# Reshaping a minibinder against a DUF971 family protein

The target is a DUF971 family protein from Silvimonas, possibly a single domain of it: MTPQQVVLTAQTLLLDWGDGPLRLTHVQLRAACRCSQCEAARRQGRGQTPAQDIRITRVEPLGHYAVQLVFSDGHDRGIYPWSMLRQLAA

The starting design is an 88-residue minibinder: GKILSIKLNLNFKKGNYLTLIYEDGEVKAKASKKIKEDFGFYIEMLKNIKDGEDALEAMKHFAEYIKNNYSDYDFSDFDIDDLEVVVQ

The two are predicted to dock like this:
């Protein structure tokens, strides 16, 4: 379910489904990436903590089901279902 | 028109494949082991889509996403299969 509000700030991605704002930090979102590269790294025991100064540079909605996030380290392969984002912020 | 069915079939070298079928409000998937390992989370995301237009858009985007990421892994080449769409 698509949130009613999506706001990118310098510190967080803010999401609101009508029951109040939920916030996820840029570092949290980079660390949670489920793209094939990140999945492969985790499967091989090579998961990494993102740089603390990582930032989201672009937010691209994908239909009604997800958002693609592009990060300042050049990582652009992360797709985040809205349901995943809601669960992460809970 | 209303979308009745969609079939997306991606065949890769070394026996790797992904088949996505939308029919009757449901997305079904079949994939080889490597594809499941690399893209399983996203494949499960697609299986939750119920609307035919959303499924079409998502399947097309996902095919492009896989093609863009394929060269980063063990798949050296692949044959691209057709996207088949039936509309009422």
């Amino acid at each position: 379910m698509t949130p009613q509000q999506v706001v990118l700030t310098a510190q967080t991605l803010l999401l609101d489904w009508g029951d109040g704002p939920l916030r996820l930090t840029h570092v949290q979102l980079r660390a949670a990436c489920r793209c094939s590269q990140c999945e492969a790294a985790r499967r091989q025991g090579r998961g990494q903590t993102p740089a603390q100064d990582i930032r989201i540079t672009r937010v691209e909605p994908l239909g009604h089901y997800a958002v693609q996030l592009v990060f300042s380290d050049g990582h652009d392969r992360g797709i985040y279902p809205w349901s995943m984002l809601r669960q992460l912020a809970a | 028109g209303k979308i009745l069915s969609i079939k997306l079939n991606l065949n890769f070298k070394k026996g790797n494949y992904l088949t996505l079928i939308y029919e009757d409000g449901e997305v079904k998937a079949k994939a080889s082991k490597k594809i499941k390992e690399d893209f399983g989370f996203y494949i499960e995301m697609l299986k939750n889509i119920k609307d035919g237009e959303d499924a079409l858009e998502a399947m097309k985007h996902f095919a492009e996403y896989i093609k863009n990421n394929y060269s980063d892994y063990d798949f050296s080449d692949f044959d691209i299969d057709d996207l088949e769409v039936v509309v009422q």

The site combines target helix residues S36, Q37, R43 and M84, strand residues L62, Y65, I79 and P81, and loop residues R34, C35, G63, H64 and R77. The binder meets it with two helices and the loop between them. All structures and binding effects here are predicted by computation, and none is measured.

Residues belong to the binder unless marked as the target's. Each mutant is made from, and compared with, the best design so far.

## E37->Y + Y42->W + Y73->Q

Problem: In the first helix, E37 makes a backbone hydrogen bond with target R43, while Y42 touches target R34, C35 and I79, hydrogen-bonding to the last two backbones. In the second, Y73 bonds to and lies against target S36 and Q37. What follows from replacing all three?

Solution: The mutant is a poorer predicted binder, with no reliable placement on the target. Tryptophan lacks tyrosine's hydroxyl and glutamine its ring, so several contacts may suffer together.

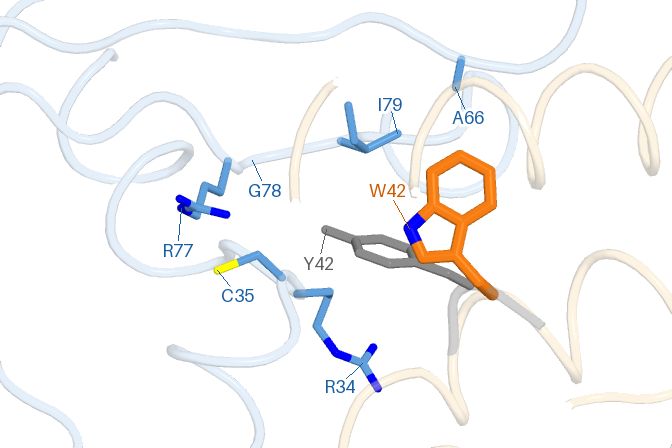
Y42->W near target R34, C35 and I79, with the old side chain gray, the new one orange and target residues blue. Dashes in these pictures mark polar contacts in a single prediction; some don't hold up in repeat predictions, and the text doesn't count them.

## F39->D + Y42->G + E57->R

Problem: F39 rests on target S36, Y42 on target R34, C35 and I79, and E57, in the second helix, grazes target G63. How do aspartate, glycine and arginine fare?

Solution: A large predicted loss results, and the docking becomes uncertain. Two aromatic rings disappear, and glycine may also loosen the helix.

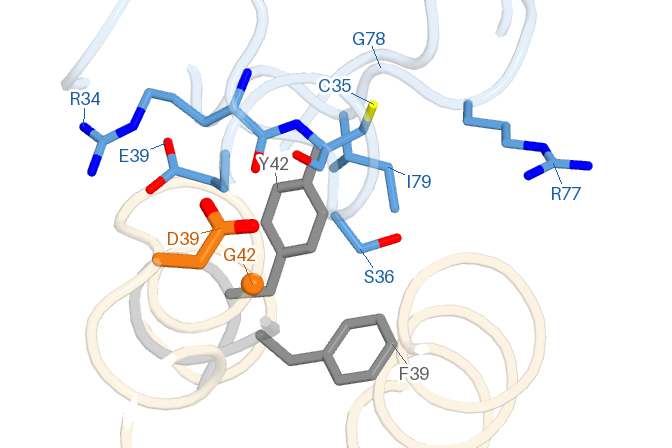
Y42->G and F39->D, overlaid on the earlier pose, near target R34, C35, S36 and I79.

## E37->Q + F41->M + Y42->W

Problem: E37 contacts target R43, F41 sits against target R34, P81 and M84, and Y42 reaches target C35 and I79. What do these chemically related replacements do?

Solution: They are predicted to be very damaging, leaving no dependable pose. Flexible methionine and bulky tryptophan may fit poorly where two rings sat, though neither is tested alone.

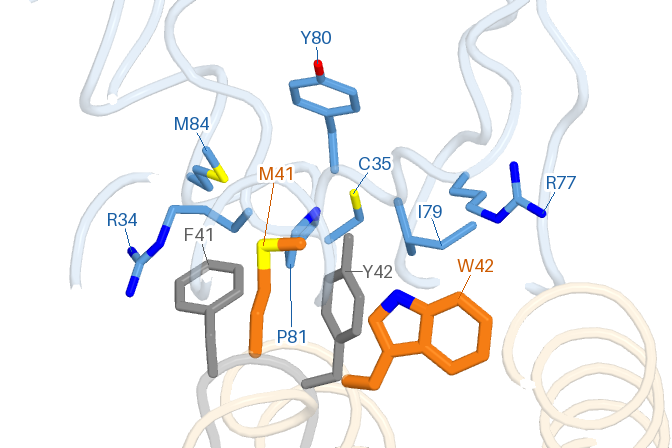
Y42->W and F41->M near target R34, C35, I79, P81 and M84.

## Y65->E + N68->L

Problem: On the second helix, Y65 lies against target R77 and I79 and hydrogen-bonds to the arginine's backbone. N68 only brushes target R77. What happens with an acid and a leucine here?

Solution: The pair is predicted to be advantageous and is carried forward. E65 forms a salt bridge with target R77 and hydrogen bonds with target S36, including its backbone, while L68 leans on that arginine. This plausibly suits arginine's charged tip and nonpolar stem. Elsewhere, D54 bonds to the backbone of target H64 and E57 engages target L62 and G63, while Y42 gives up its backbone bonds and target R34.

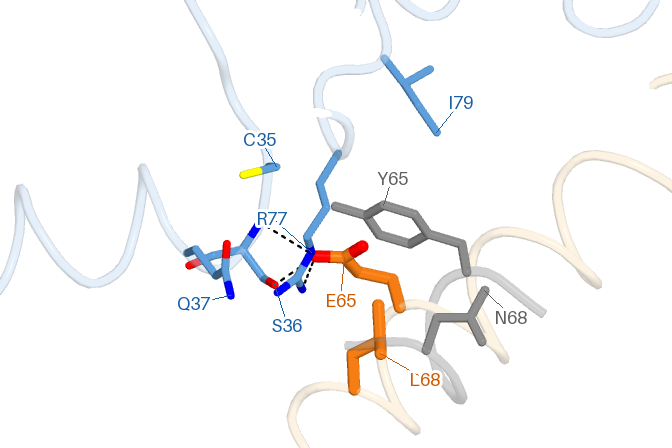
Y65->E and N68->L near target S36, R77 and I79.

## D54->Q + E65->Y + L68->N

Problem: D54, early in the second helix, bonds to the backbone of target H64 and touches target Y65. E65 holds target S36 and R77, and L68 flanks R77. How does glutamine at 54 fare with the original residues at 65 and 68?

Solution: The predicted result is a loss. Y65 returns to target R77 and I79 and Y42 recovers its backbone bonds, but Q54 scarcely reaches target H64, N68 has no lasting contact, and E57 leaves target L62 and G63. These lapses and the missing salt bridge probably outweigh the recovery.

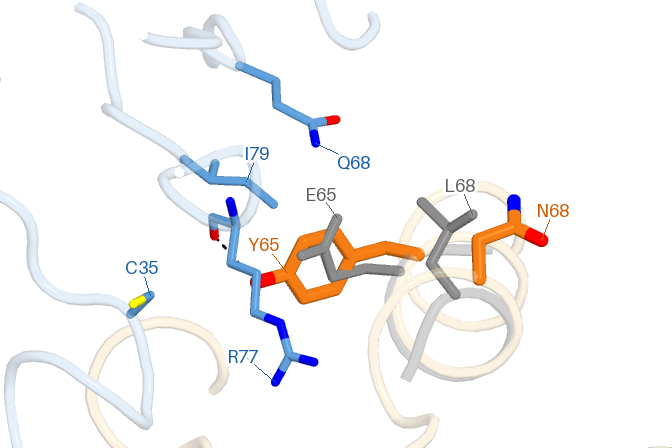
E65->Y and L68->N, with the old binder overlaid on the new pose, near target C35, R77 and I79.

## F41->Y + D54->N

Problem: F41 nestles against target R34, P81 and M84, and D54 bonds to target H64. What comes of adding a hydroxyl to one and neutralizing the other?

Solution: The complex is predicted to be strongly destabilized, with no convincing pose. The hydroxyl may be unwelcome beside proline and methionine, or the aspartate's charge may matter.

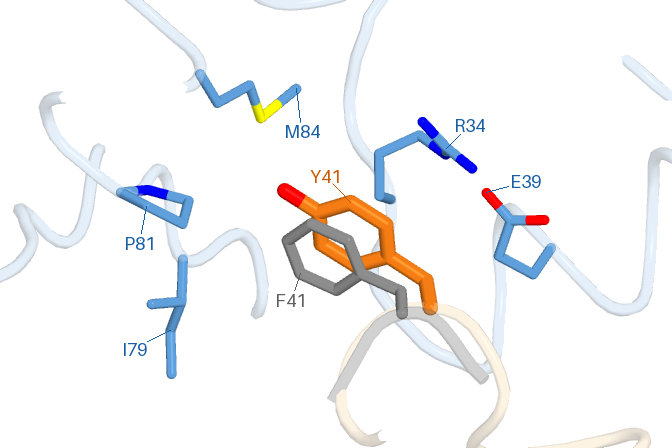
F41->Y near target R34, P81 and M84.

## D38->K + E65->P + L68->M

Problem: D38, in the first helix, forms a salt bridge with target R43, while E65 and L68 share target R77. What do lysine, proline and methionine bring?

Solution: They give a far poorer predicted binder whose position is unresolved. Neither salt bridge remains possible, lysine faces a like charge, and proline probably distorts the helix.

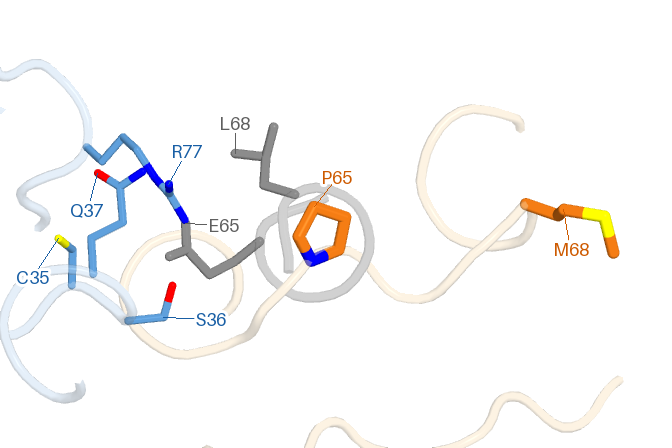
E65->P and L68->M, overlaid on the earlier pose, near target S36, Q37 and R77.

## E37->P + I49->F + E57->I

Problem: E37 sits by target R43, and I49, in the connecting loop, touches target Y65. E57 contacts target L62 and bonds to the backbone of target G63. How does this trio of changes fare?

Solution: The predicted loss is large, and no trustworthy pose emerges. Proline could disturb the first helix and phenylalanine could crowd the loop, but their effects cannot be separated from that of I57.

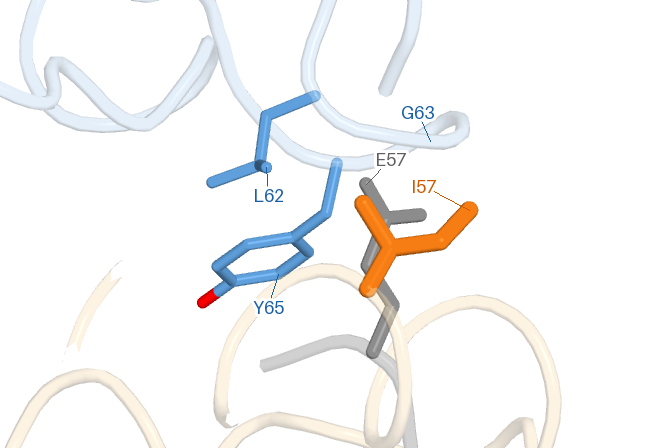
E57->I near target L62, G63 and Y65.

## E37->M + M45->E + L68->F

Problem: E37 neighbors target R43, M45 in the first helix covers target Y65 and P81, and L68 lines target R77. What is the effect of methionine, glutamate and phenylalanine?

Solution: The changes are predicted to be severely damaging, and the binder finds no clear placement. A likely contributor is the charge at 45, costly to bury against nonpolar rings.

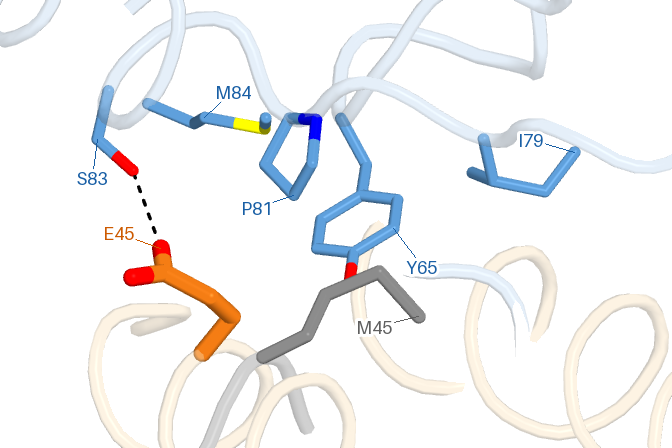
M45->E near target Y65, I79 and P81.

## E57->I

Problem: E57 touches target L62 and hydrogen-bonds to target G63. What does isoleucine do on its own?

Solution: It yields a predicted gain and is kept. I57 trades those contacts for packing on target Y65, and nonpolar contact with that ring seems worth more than the hydrogen bond. The earlier loss with I57 therefore points toward E37->P or I49->F.

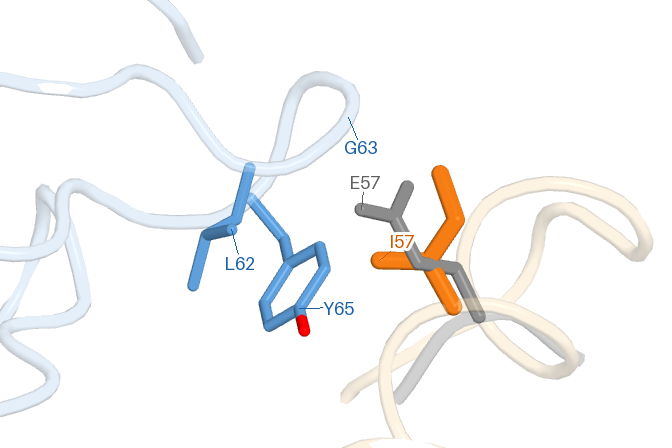
E57->I beside target L62, G63 and Y65.

## F39->L + E65->R

Problem: F39 and E65 both touch target S36, and E65 also pairs with target R77. How do leucine and arginine compare?

Solution: They are predicted to destabilize the complex greatly, leaving its geometry in doubt. R65 would turn attraction to target R77 into repulsion, and the missing ring at 39 may add to the cost.

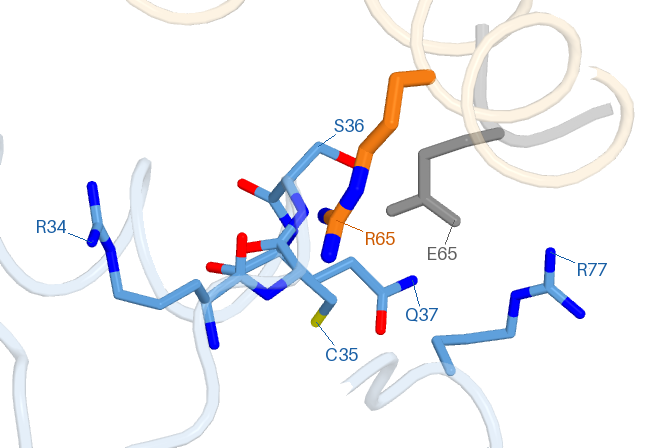
E65->R, overlaid on the earlier pose, near target S36, Q37 and R77.

## E37->K + H61->E + A63->I

Problem: E37 now hardly reaches target R43. In the second helix, H61 rests on target L62, and A63 makes no regular target contact. What happens when all three change?

Solution: The mutant is a better predicted binder and becomes the best design so far. K37 lies against target R43 despite their like charges, E61 touches target I79, and I63 stays off the interface. New packing or a steadier helix could be responsible, but the contacts offer no clear explanation.

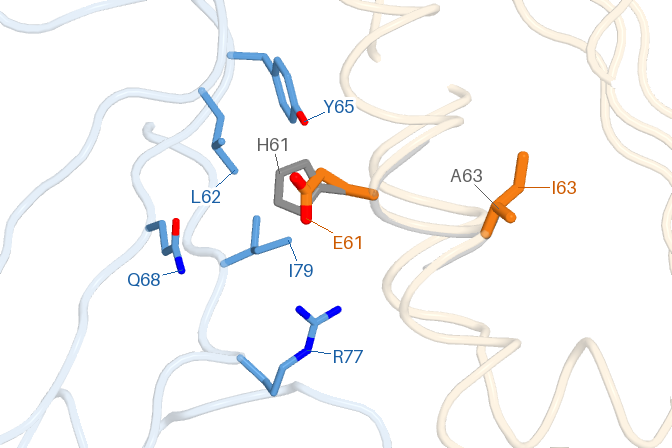
H61->E and A63->I, shown with target L62, Y65, R77 and I79.

## F41->Y + I49->F + I57->S

Problem: F41 meets target R34, P81 and M84, while I49 and I57 both press on target Y65. What follows from tyrosine, phenylalanine and serine?

Solution: A large predicted loss follows, without a credible pose. Serine offers target Y65 little nonpolar surface, and the other two changes have each appeared in heavy losses already, so the cause is ambiguous.

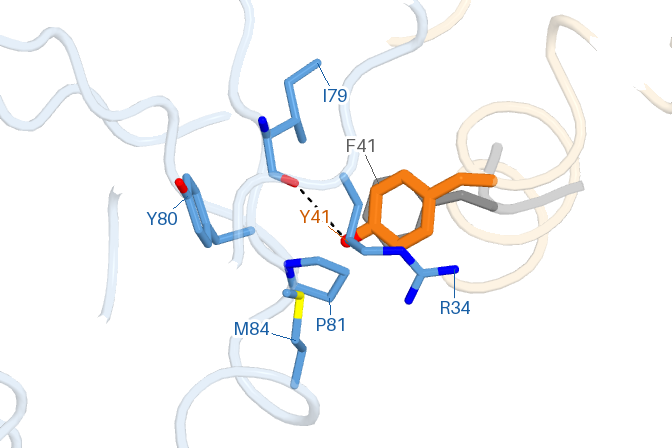
F41->Y near target R34, I79, P81 and M84.

## F41->Y + E65->D

Problem: F41 contacts target R34, P81 and M84, and E65 links target S36 and R77. How do an extra hydroxyl and a shorter acid fare?

Solution: The pair is predicted to be highly damaging. D65 keeps the glutamate's interactions and E61 gains target L62, but Y41 loses target P81 and Y42 slips off target C35. Suspicion falls on F41->Y, now common to three large losses, although it never appears alone.

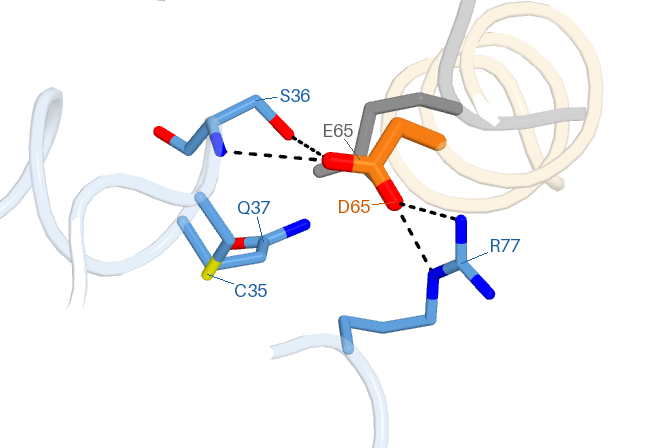
E65->D near target S36, Q37 and R77.

## I49->Y

Problem: Loop residue I49 sits against target Y65. What does a tyrosine do there?

Solution: This one change makes a much poorer predicted binder, with no assured placement. The spot probably cannot accommodate an aromatic ring, which also fits both mutants containing I49->F.

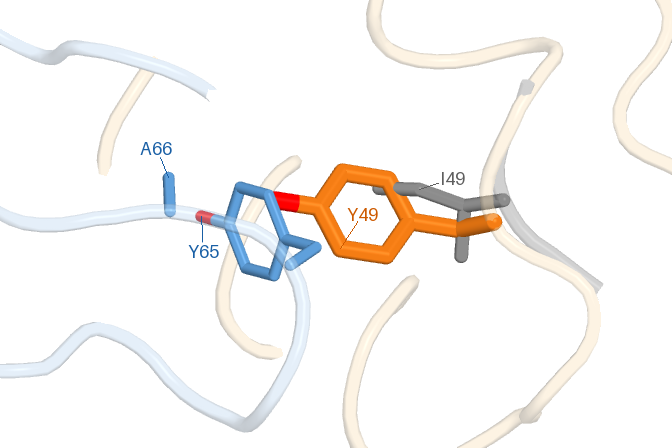
I49->Y, overlaid on the earlier pose, near target Y65 and A66.

## L18->V + E23->K + I49->L

Problem: L18 and E23, in the second strand, have no persistent target contact, while I49 touches target Y65. What do these changes do together?

Solution: They are predicted to be tolerated, with little difference either way, and are not adopted. V18 and K23 remain off the interface, and L49 still meets target Y65, presumably because leucine matches isoleucine in size and character.

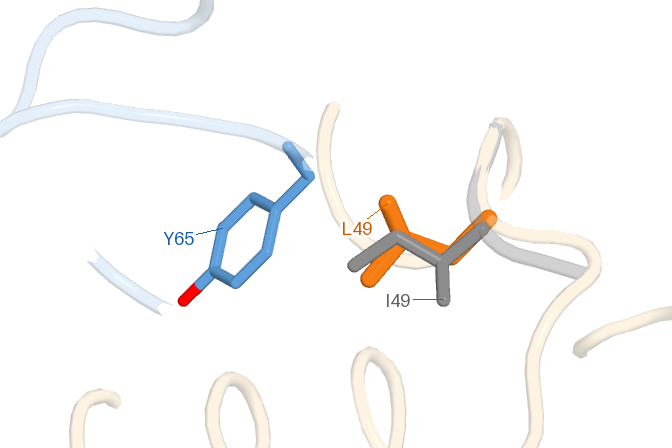
I49->L beside target Y65.

## Y70->E + D79->S + V87->E

Problem: Y70 in the second helix, D79 in a loop and V87 in the last strand all lack sustained target contact. What is the effect of replacing them?

Solution: The changes are predicted to be advantageous and are retained. None of the new residues engages the target, so contacts do not explain the result. An effect on the fold or on overall charge is conceivable.

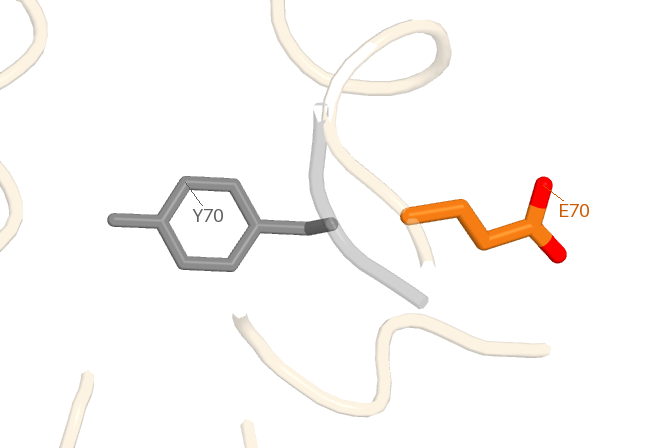
Y70->E, with no target residue close enough to be drawn.

## D38->E + E65->F

Problem: D38 pairs with target R43, and E65 with target R77 and S36. How do a longer acid and an aromatic ring fare?

Solution: The predicted loss is large, and the pose becomes unreliable. Phenylalanine can supply neither the salt bridge nor the side-chain hydrogen bonds. Tyrosine once docked from this position, however, so the longer acid at 38 may contribute too.

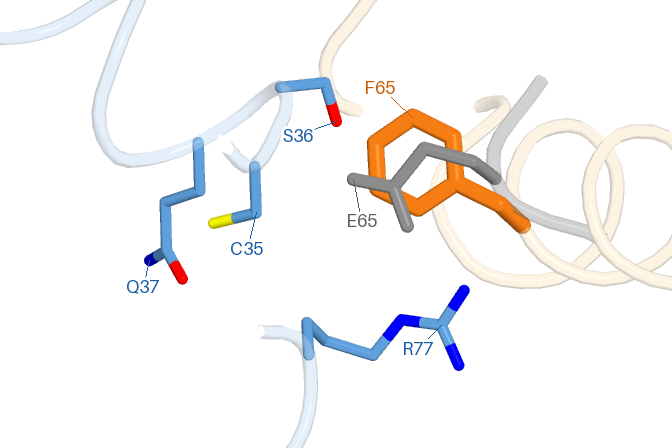
E65->F, overlaid on the earlier pose, near target S36, Q37 and R77.

## What this target wants from a binder

The best design overall carries E37->K, E57->I, H61->E, A63->I, Y65->E, N68->L, Y70->E, D79->S and V87->E: GKILSIKLNLNFKKGNYLTLIYEDGEVKAKASKKIKKDFGFYIEMLKNIKDGEDALIAMKEFIEEIKLNESDYDFSDFSIDDLEVVEQ

It is a far better predicted binder than the start, and its interface is modelled with confidence.

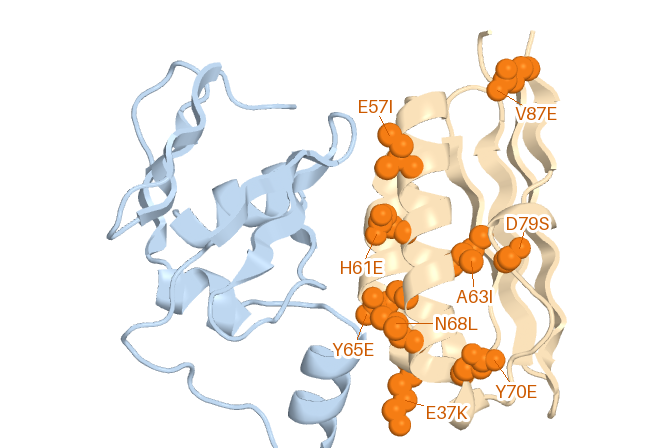
The whole final complex, with the target pale blue, the binder pale orange and side chains that differ from the start as orange spheres.

The predictions favor nonpolar cover for target Y65, supplied by M45, I49, I57 and A58, with D54 bonding to the adjacent backbone of target H64. The clearest evidence comes from single changes: isoleucine improves on glutamate at 57, and tyrosine fares badly at 49, where leucine appears acceptable.

They also favor acids facing the target's arginines: D38 at target R43, and E65 at target R77 and S36, with L68 alongside R77 and N69 bonding to S36. The first helix keeps its rings, with F39 on target S36, F41 on target R34, P81 and M84, and Y42 on target C35. K37 and E61 complete the interface at target R43 and I79, though their individual worth is unknown.

Judging from combined changes, the predictions argue against tyrosine at 41, tryptophan or glycine at 42, a charge at 45, positive residues at 38 or 65, and proline in either helix.